# Fitting a nanobody to a TfoX N-terminal domain

How do you cover an oily patch on a protein while satisfying the charges around it? That is the problem posed by our target, a TfoX N-terminal domain-containing protein from an Anaerolineales bacterium. Its largely helical site sets leucine, isoleucine and aromatic rings beside glutamate, aspartate and lysine.

Here is the target: MGDKKTNSAYEIGEALLKTLSVVGDVNGRKMFGGYGIFEDGAMFALVSSKGDIHFKVGDSNRAKYEAAGSKQFHHMPYFQLPEAIYQEDDDLFAWAKESIAIAHATKKKKK

And here is the starting nanobody: QVQLQESGGGLVQPGGSLRLSCAASGTIGLLDLRGWYRQAPGKERELVASITLDESANYAESVEGRFTISRDNVKNTLYLQMNSLKPEDTAMYYCRDFILQSWGQGTQVTVSS

Co-folded model of the target and the binder:
Amino acid sequence: MGDKKTNSAYEIGEALLKTLSVVGDVNGRKMFGGYGIFEDGAMFALVSSKGDIHFKVGDSNRAKYEAAGSKQFHHMPYFQLPEAIYQEDDDLFAWAKESIAIAHATKKKKK
Amino acid sequence: QVQLQESGGGLVQPGGSLRLSCAASGTIGLLDLRGWYRQAPGKERELVASITLDESANYAESVEGRFTISRDNVKNTLYLQMNSLKPEDTAMYYCRDFILQSWGQGTQVTVSS
Repeated sequence: MGDKKTNSAYEIGEALLKTLSVVGDVNGRKMFGGYGIFEDGAMFALVSSKGDIHFKVGDSNRAKYEAAGSKQFHHMPYFQLPEAIYQEDDDLFAWAKESIAIAHATKKKKK
Repeated sequence: QVQLQESGGGLVQPGGSLRLSCAASGTIGLLDLRGWYRQAPGKERELVASITLDESANYAESVEGRFTISRDNVKNTLYLQMNSLKPEDTAMYYCRDFILQSWGQGTQVTVSS
């Protein structure tokens, strides 16, 4: 089921925001079929229209996503979060903080 | 992966009540979101209710005030209490784990006189 009426990106995004509130000033926005997740104005995660969670990836954290077999979201610097990471206690927060730092570094380059 | 098994559906008169259950395999992770969907014949599947690990619930407008979602994290089981049932509630009801993207096989609810 992949149509808009079974799209759960908003619900998953809101649950992810609640879980990640301890790592920073996190906010979410609906975005064409999906959900974007920001920390202090920098997007570091997204939930696709299929409900898959993706975190922002740069050179410093790419290897572990590739080792886990994570798919890249189209051709953007976002890779699917491995299932093991959101089943384990501490790894979710550590991986989120890495993506937040990458998102802020990328945003500063733009200006 | 998680396996989901619904039960509790049936035939009921308008105004009646049913309680659906959904047993889940495995353990509960750090990020957990579960819910109920329904699909009437000829209609698209729609979200009925969802619930977070800390038991915050959200409801479709059409069922708010009549349906209550709950969970038992010790038994790893999700519930839907359906009161004041109406013919338009007739549908196949599906349990979903949003994070693991798993669906149950469904349980039929038929509201008819």

Numbering is sequential along each chain, with no antibody scheme. Every structure and binding effect here is a computed guess, presumably sensible, but never measured.

## 1. p.Leu33Ala/p.Ser50Thr

The binder's Leu33, in CDR1, rests against target Glu11, Ile12 and Ala15, while Ser50 in CDR2 grazes that glutamate. With alanine and threonine in their places, predicted binding is down against the current lead, our starting sequence.

No reliable binding geometry emerges. Alanine may be too short to cover the helix, though either mutation could be responsible.

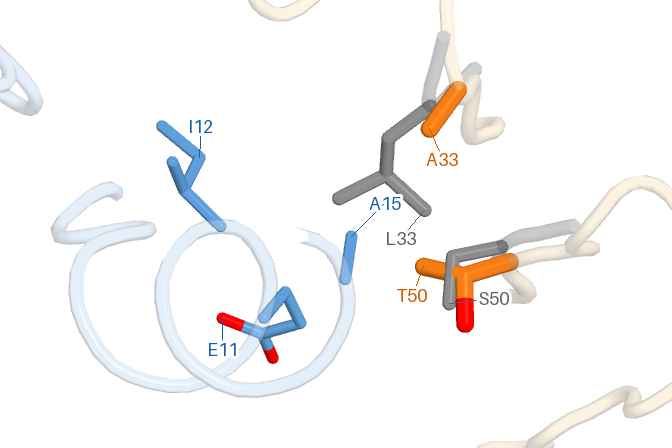
Here p.Leu33Ala/p.Ser50Thr is overlaid on the earlier pose, with old side chains gray, new ones orange, and target Glu11, Ile12 and Ala15 blue. Each close-up shows one of several predicted models, with close polar atoms joined by dashes; only those that persist from model to model count as bonds in the text.

## 2. p.Leu30Thr/p.Leu31Val

Also in CDR1, Leu30 touches target Asp89, Leu92 and Phe93, and its neighbor Leu31 touches target Ala15, Leu16 and Tyr86. My read on threonine and valine here: probably a loss in predicted affinity.

The binder's placement is uncertain. I suspect these shorter, beta-branched side chains cannot reach the hydrophobic surface.

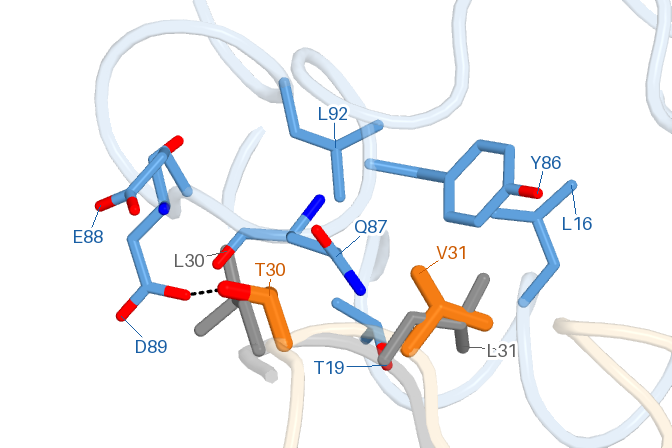
We see p.Leu30Thr/p.Leu31Val with target residues including Leu16, Tyr86 and Leu92.

## 3. p.Ser56Asp/p.Phe98Ser

Ser56 in CDR2 hydrogen-bonds to target Lys18, and Phe98 in CDR3 lies against target Ser8, Glu11 and Ile12. When aspartate and serine are modeled there, the complex is destabilized.

There are no trustworthy new contacts. Aspartate could in principle pair with the lysine, but uncovering the isoleucine may cost more.

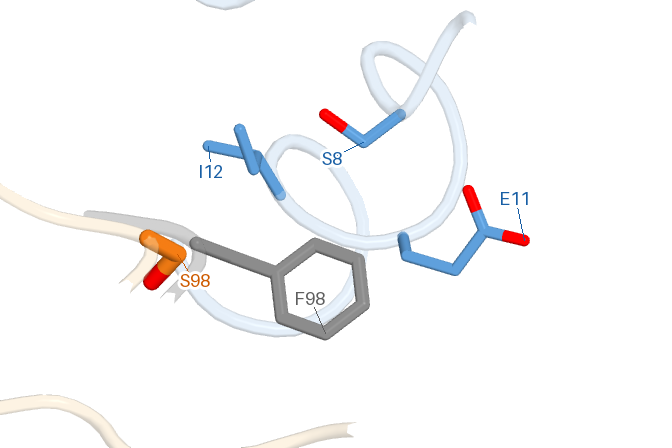
The p.Phe98Ser mutation is overlaid on the earlier pose beside target Ser8, Glu11 and Ile12.

## 4. p.Phe98Tyr

Now the binder's ring beside target Ser8, Glu11 and Ile12 simply acquires a hydroxyl. Predicted binding falls relative to the current lead.

The complex has no convincing arrangement. Perhaps the hydroxyl crowds the helix, or sheds water without finding a partner.

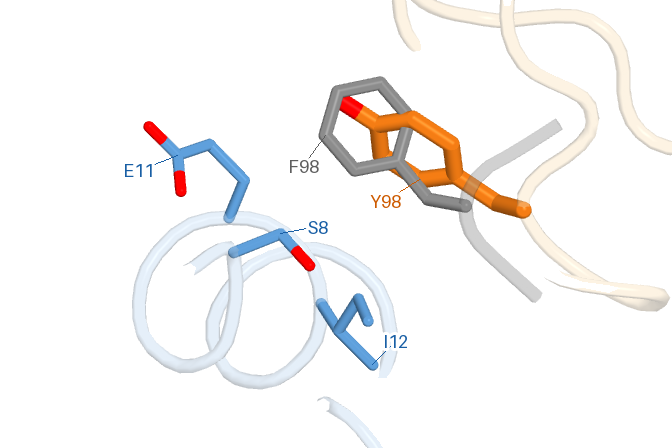
Target Ser8, Glu11 and Ile12 accompany p.Phe98Tyr, placed on the earlier pose.

## 5. p.Leu100Arg

Leu100 in CDR3 leans on target Glu83 and Tyr86. Here's my read on arginine: probably a large gain in predicted affinity. This becomes the current lead.

Arg100 forms a salt bridge with target Glu83 and lies along target Gln87, hydrogen-bonding to it. A long, positive side chain apparently suits this polar edge, where leucine could offer only nonpolar contact.

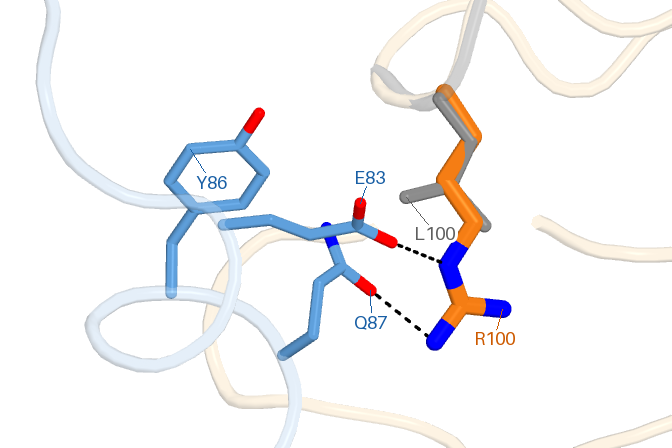
This view shows p.Leu100Arg with target Glu83, Tyr86 and Gln87.

## 6. p.Gly29Ile/p.Leu30Asn

Gly29 in CDR1 brushes target Tyr86 and Gln87. Binder Leu30 now shares a backbone hydrogen bond with that tyrosine and contacts target Asp90, Leu92 and Phe93. Modeled with isoleucine and asparagine, the complex is strongly destabilized.

Without a dependable structure, I can only infer that a polar amide suits the oily patch poorly, or that isoleucine strains the loop.

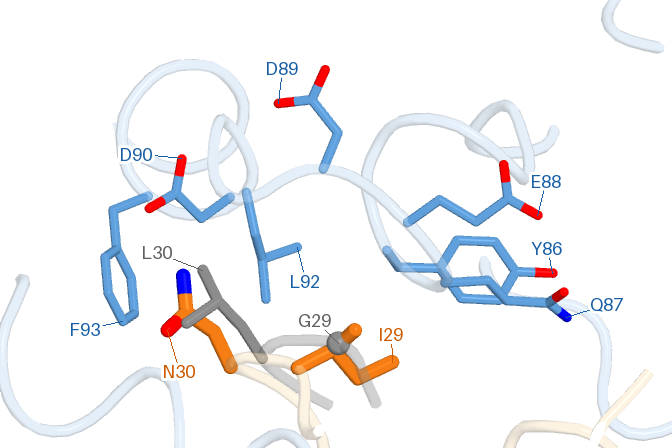
We see p.Gly29Ile/p.Leu30Asn with target residues including Tyr86, Leu92 and Phe93.

## 7. p.Leu33Phe/p.Arg96Gly

Binder Leu33 covers target Glu11, Ile12 and Ala15, and Arg96 in CDR3 hydrogen-bonds to target Ser8. Put phenylalanine and glycine on the binder, and expected binding drops far below the current lead.

The docking is unresolved. The ring may be too bulky, and glycine removes the hydrogen-bonding side chain, but we cannot separate those effects.

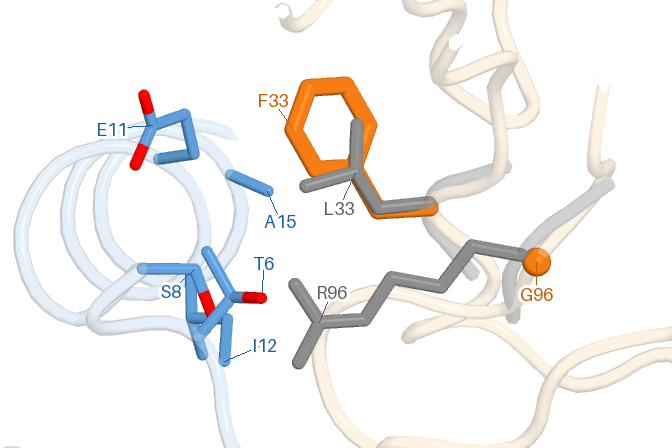
The earlier pose carries p.Leu33Phe/p.Arg96Gly near target Ser8, Glu11, Ile12 and Ala15.

## 8. p.Leu31Met

Binder Leu31 sits among target Ala15, Leu16 and Tyr86. My read on methionine: probably a large loss in computed affinity.

Met31 keeps the alanine and leucine contacts and reaches target Thr19 and Ile53, but leaves the tyrosine. Binder Leu33 also loses target Ala15, and binder Arg96 its bond to target Ser8. Shape seems to matter here as well as hydrophobicity.

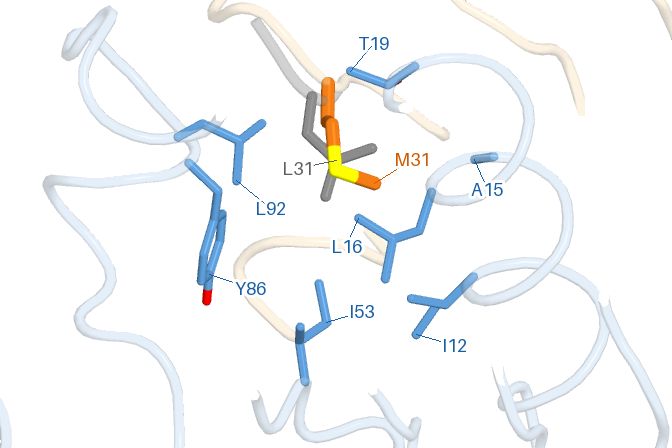
Here p.Leu31Met appears with target residues including Ala15, Leu16, Thr19, Ile53 and Tyr86.

## 9. p.Thr27Asp/p.Leu31Gly

Thr27 in CDR1, which skims target Gln87, becomes aspartate, and the same nestled leucine becomes glycine. When this pair is modeled, the complex is greatly destabilized.

No clear binding mode remains. Removing the leucine side chain probably leaves a cavity, although the added charge could contribute.

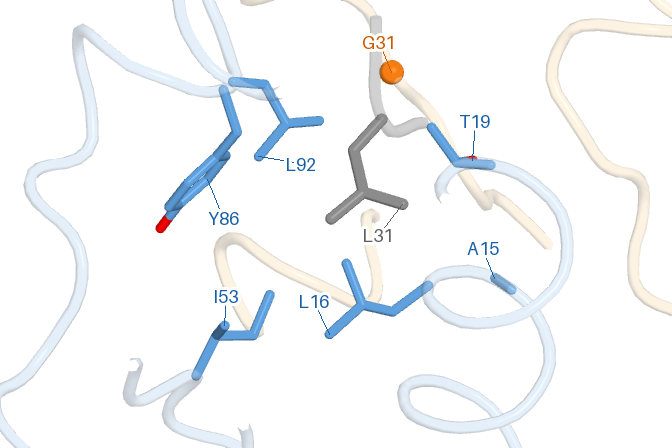
The p.Leu31Gly mutation is superimposed on the earlier pose near target Ala15, Leu16 and Tyr86.

## 10. p.Thr27Ile/p.Phe98Leu

Binder Thr27 scarcely meets target Gln87, while binder Phe98 covers target Ser8, Glu11 and Ile12. With isoleucine and leucine respectively, predicted binding is sharply down against the current lead.

The geometry is too uncertain to explain why. Leucine preserves nonpolar character, so its shape or the accompanying mutation may be responsible.

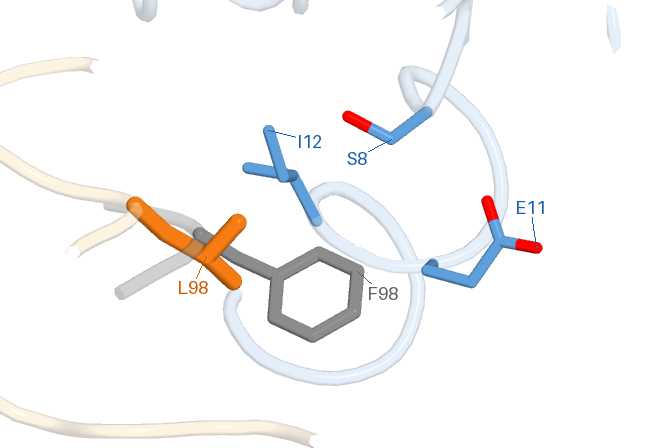
We see p.Phe98Leu on the earlier pose with target Ser8, Glu11 and Ile12.

## 11. p.Asn58Lys/p.Phe98Ile

Asn58 in CDR2 has no consistent partner, and binder Phe98 still touches target Ser8, Glu11 and Ile12. My read on lysine and isoleucine: probably a gain in predicted affinity. Both join Arg100 in the current lead.

Lys58 makes a salt bridge with target Glu14, while Ile98 retains only target Ile12. The new charge pair may outweigh the reduced packing, but neither mutation is tested alone.

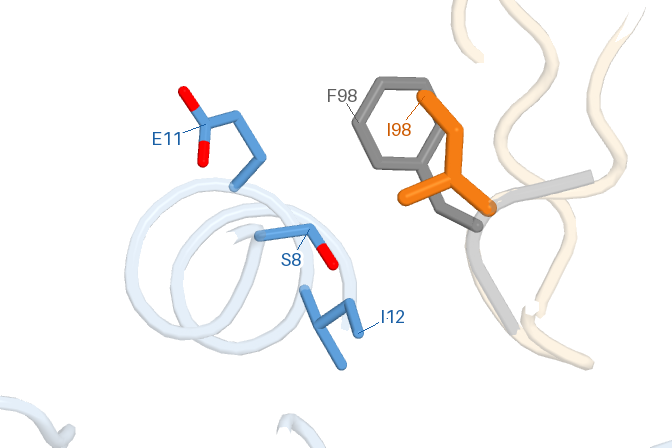
This view shows p.Phe98Ile with target Ser8, Glu11 and Ile12.

## 12. p.Ile98Ser/p.Arg100Gln

Binder Ile98 touches target Ile12. Binder Arg100 now rests against target Glu83 and Gln87, hydrogen-bonding to the latter. When serine and glutamine are modeled, the complex is severely destabilized.

New contacts cannot be assigned. Giving up both a hydrophobic contact and a complementary charge is a plausible cause.

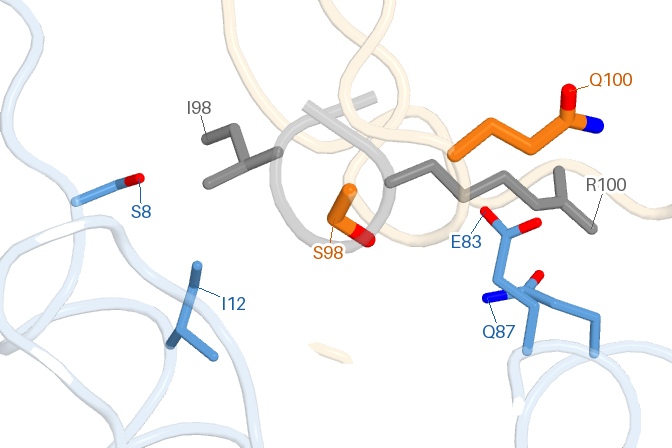
The earlier pose carries p.Ile98Ser/p.Arg100Gln beside target Ser8, Ile12, Glu83 and Gln87.

## 13. p.Gly29Ile/p.Arg100Thr

Binder Gly29 lightly contacts target Tyr86 and Gln87, while the arginine engages target Glu83 and Gln87. With isoleucine and threonine on the binder, computed binding falls far below the current lead.

The orientation is doubtful. Threonine lacks arginine's reach and charge, and isoleucine may restrict CDR1.

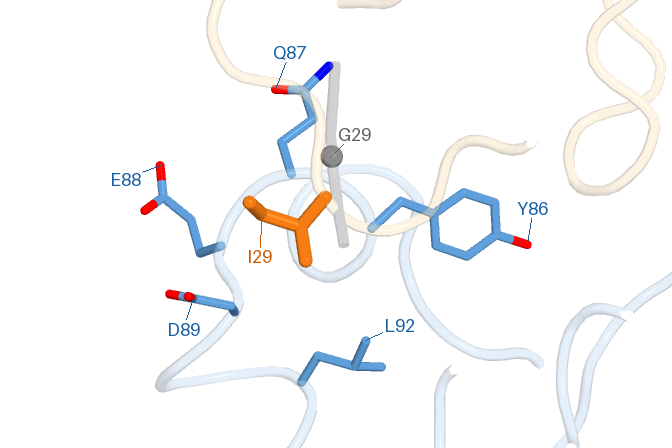
Here p.Gly29Ile appears with target residues including Tyr86, Gln87 and Asp89.

## 14. p.Thr52Leu/p.Leu53Tyr

In CDR2, Thr52 just reaches target Lys18, and Leu53 has no lasting target contact. Here's my read on leucine and tyrosine: probably a large gain in predicted affinity. Both are carried forward.

Leu52 settles against target Ala15 and Lys18, while Tyr53 finds no steady partner. Binder Leu30 gains a backbone hydrogen bond to target Asp89, and binder Leu31 adds target Thr19 and Leu92. Extra nonpolar contact may seat the whole interface better, though tyrosine could help indirectly.

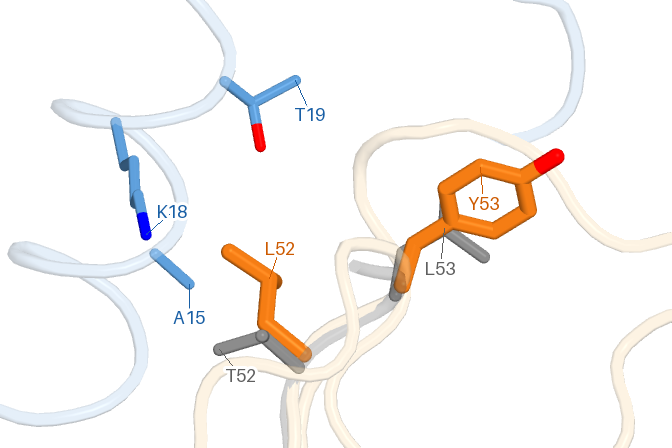
We see p.Thr52Leu/p.Leu53Tyr with target Ala15, Lys18 and Thr19.

## 15. p.Leu31Tyr/p.Lys58Phe

Binder Leu31 is now surrounded by target Ala15, Leu16, Thr19, Tyr86 and Leu92, and binder Lys58 pairs with target Glu14. When both are modeled as aromatics, the complex is heavily destabilized.

No credible arrangement appears. Tyrosine probably overfills the pocket, and phenylalanine cannot form a salt bridge.

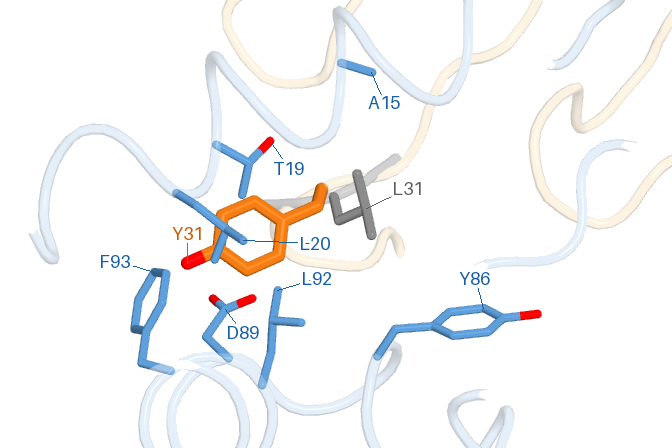
The p.Leu31Tyr mutation is overlaid on the earlier pose near target Ala15, Thr19, Tyr86 and Leu92.

## 16. p.Gly29Leu

Binder Gly29 now grazes target Gln87 and Asp89. With leucine there, predicted binding is steeply down against the current lead.

Leu29 presses against target Tyr86 and Gln87. However, binder Leu30 loses its backbone bond to target Asp89, and binder Leu31 loses target Thr19 and Tyr86. The added bulk seems to displace its neighbors.

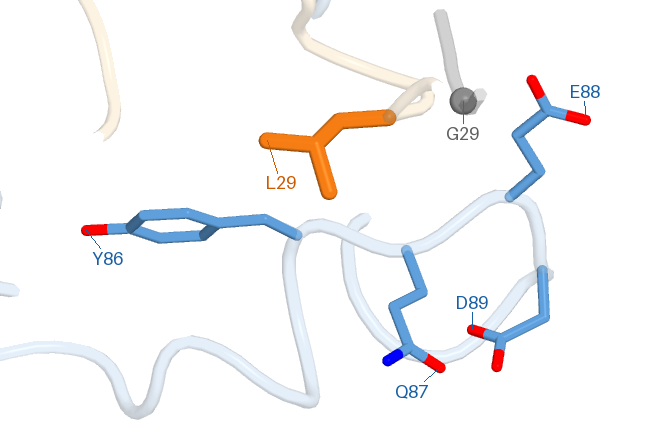
This view shows p.Gly29Leu with target Tyr86, Gln87, Glu88 and Asp89.

## What this target wants

The best overall is design 14, carrying p.Thr52Leu/p.Leu53Tyr/p.Asn58Lys/p.Phe98Ile/p.Leu100Arg. It is predicted to bind far better than the start, with a confidently modeled interface.

Its sequence is: QVQLQESGGGLVQPGGSLRLSCAASGTIGLLDLRGWYRQAPGKERELVASILYDESAKYAESVEGRFTISRDNVKNTLYLQMNSLKPEDTAMYYCRDIIRQSWGQGTQVTVSS

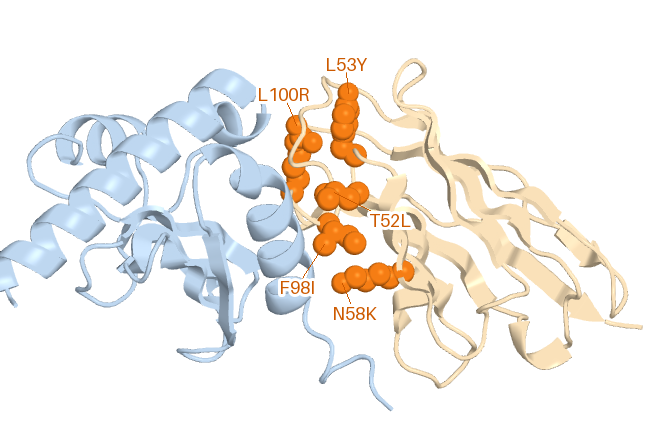
The whole final complex shows the target pale blue, the binder pale orange, and side chains that differ from the start as orange spheres.

The predictions favor an aliphatic center. Binder leucines 30, 31, 33 and 52 cover the surface around target Ala15, Leu16, Leu92 and Phe93, while binder isoleucines 98 and 99 meet target Ile12.

Around that center, they favor complementary polar groups. Binder Arg100, Lys58 and Asp54 pair with target Glu83, Glu14 and Lys18 respectively, and binder Ser56 and Gln101 hydrogen-bond to target Lys18 and Asp52. Of the retained mutations, only the arginine is tested alone.

On the binder, single mutations argue against bulk at Gly29, methionine at 31 and tyrosine at 98. Paired mutations suggest, less firmly, avoiding small or polar replacements in the center and keeping the positive charges at 58 and 100. Overall, the predictions favor leaving CDR1's close fit intact and building nonpolar contacts and charge pairs around it.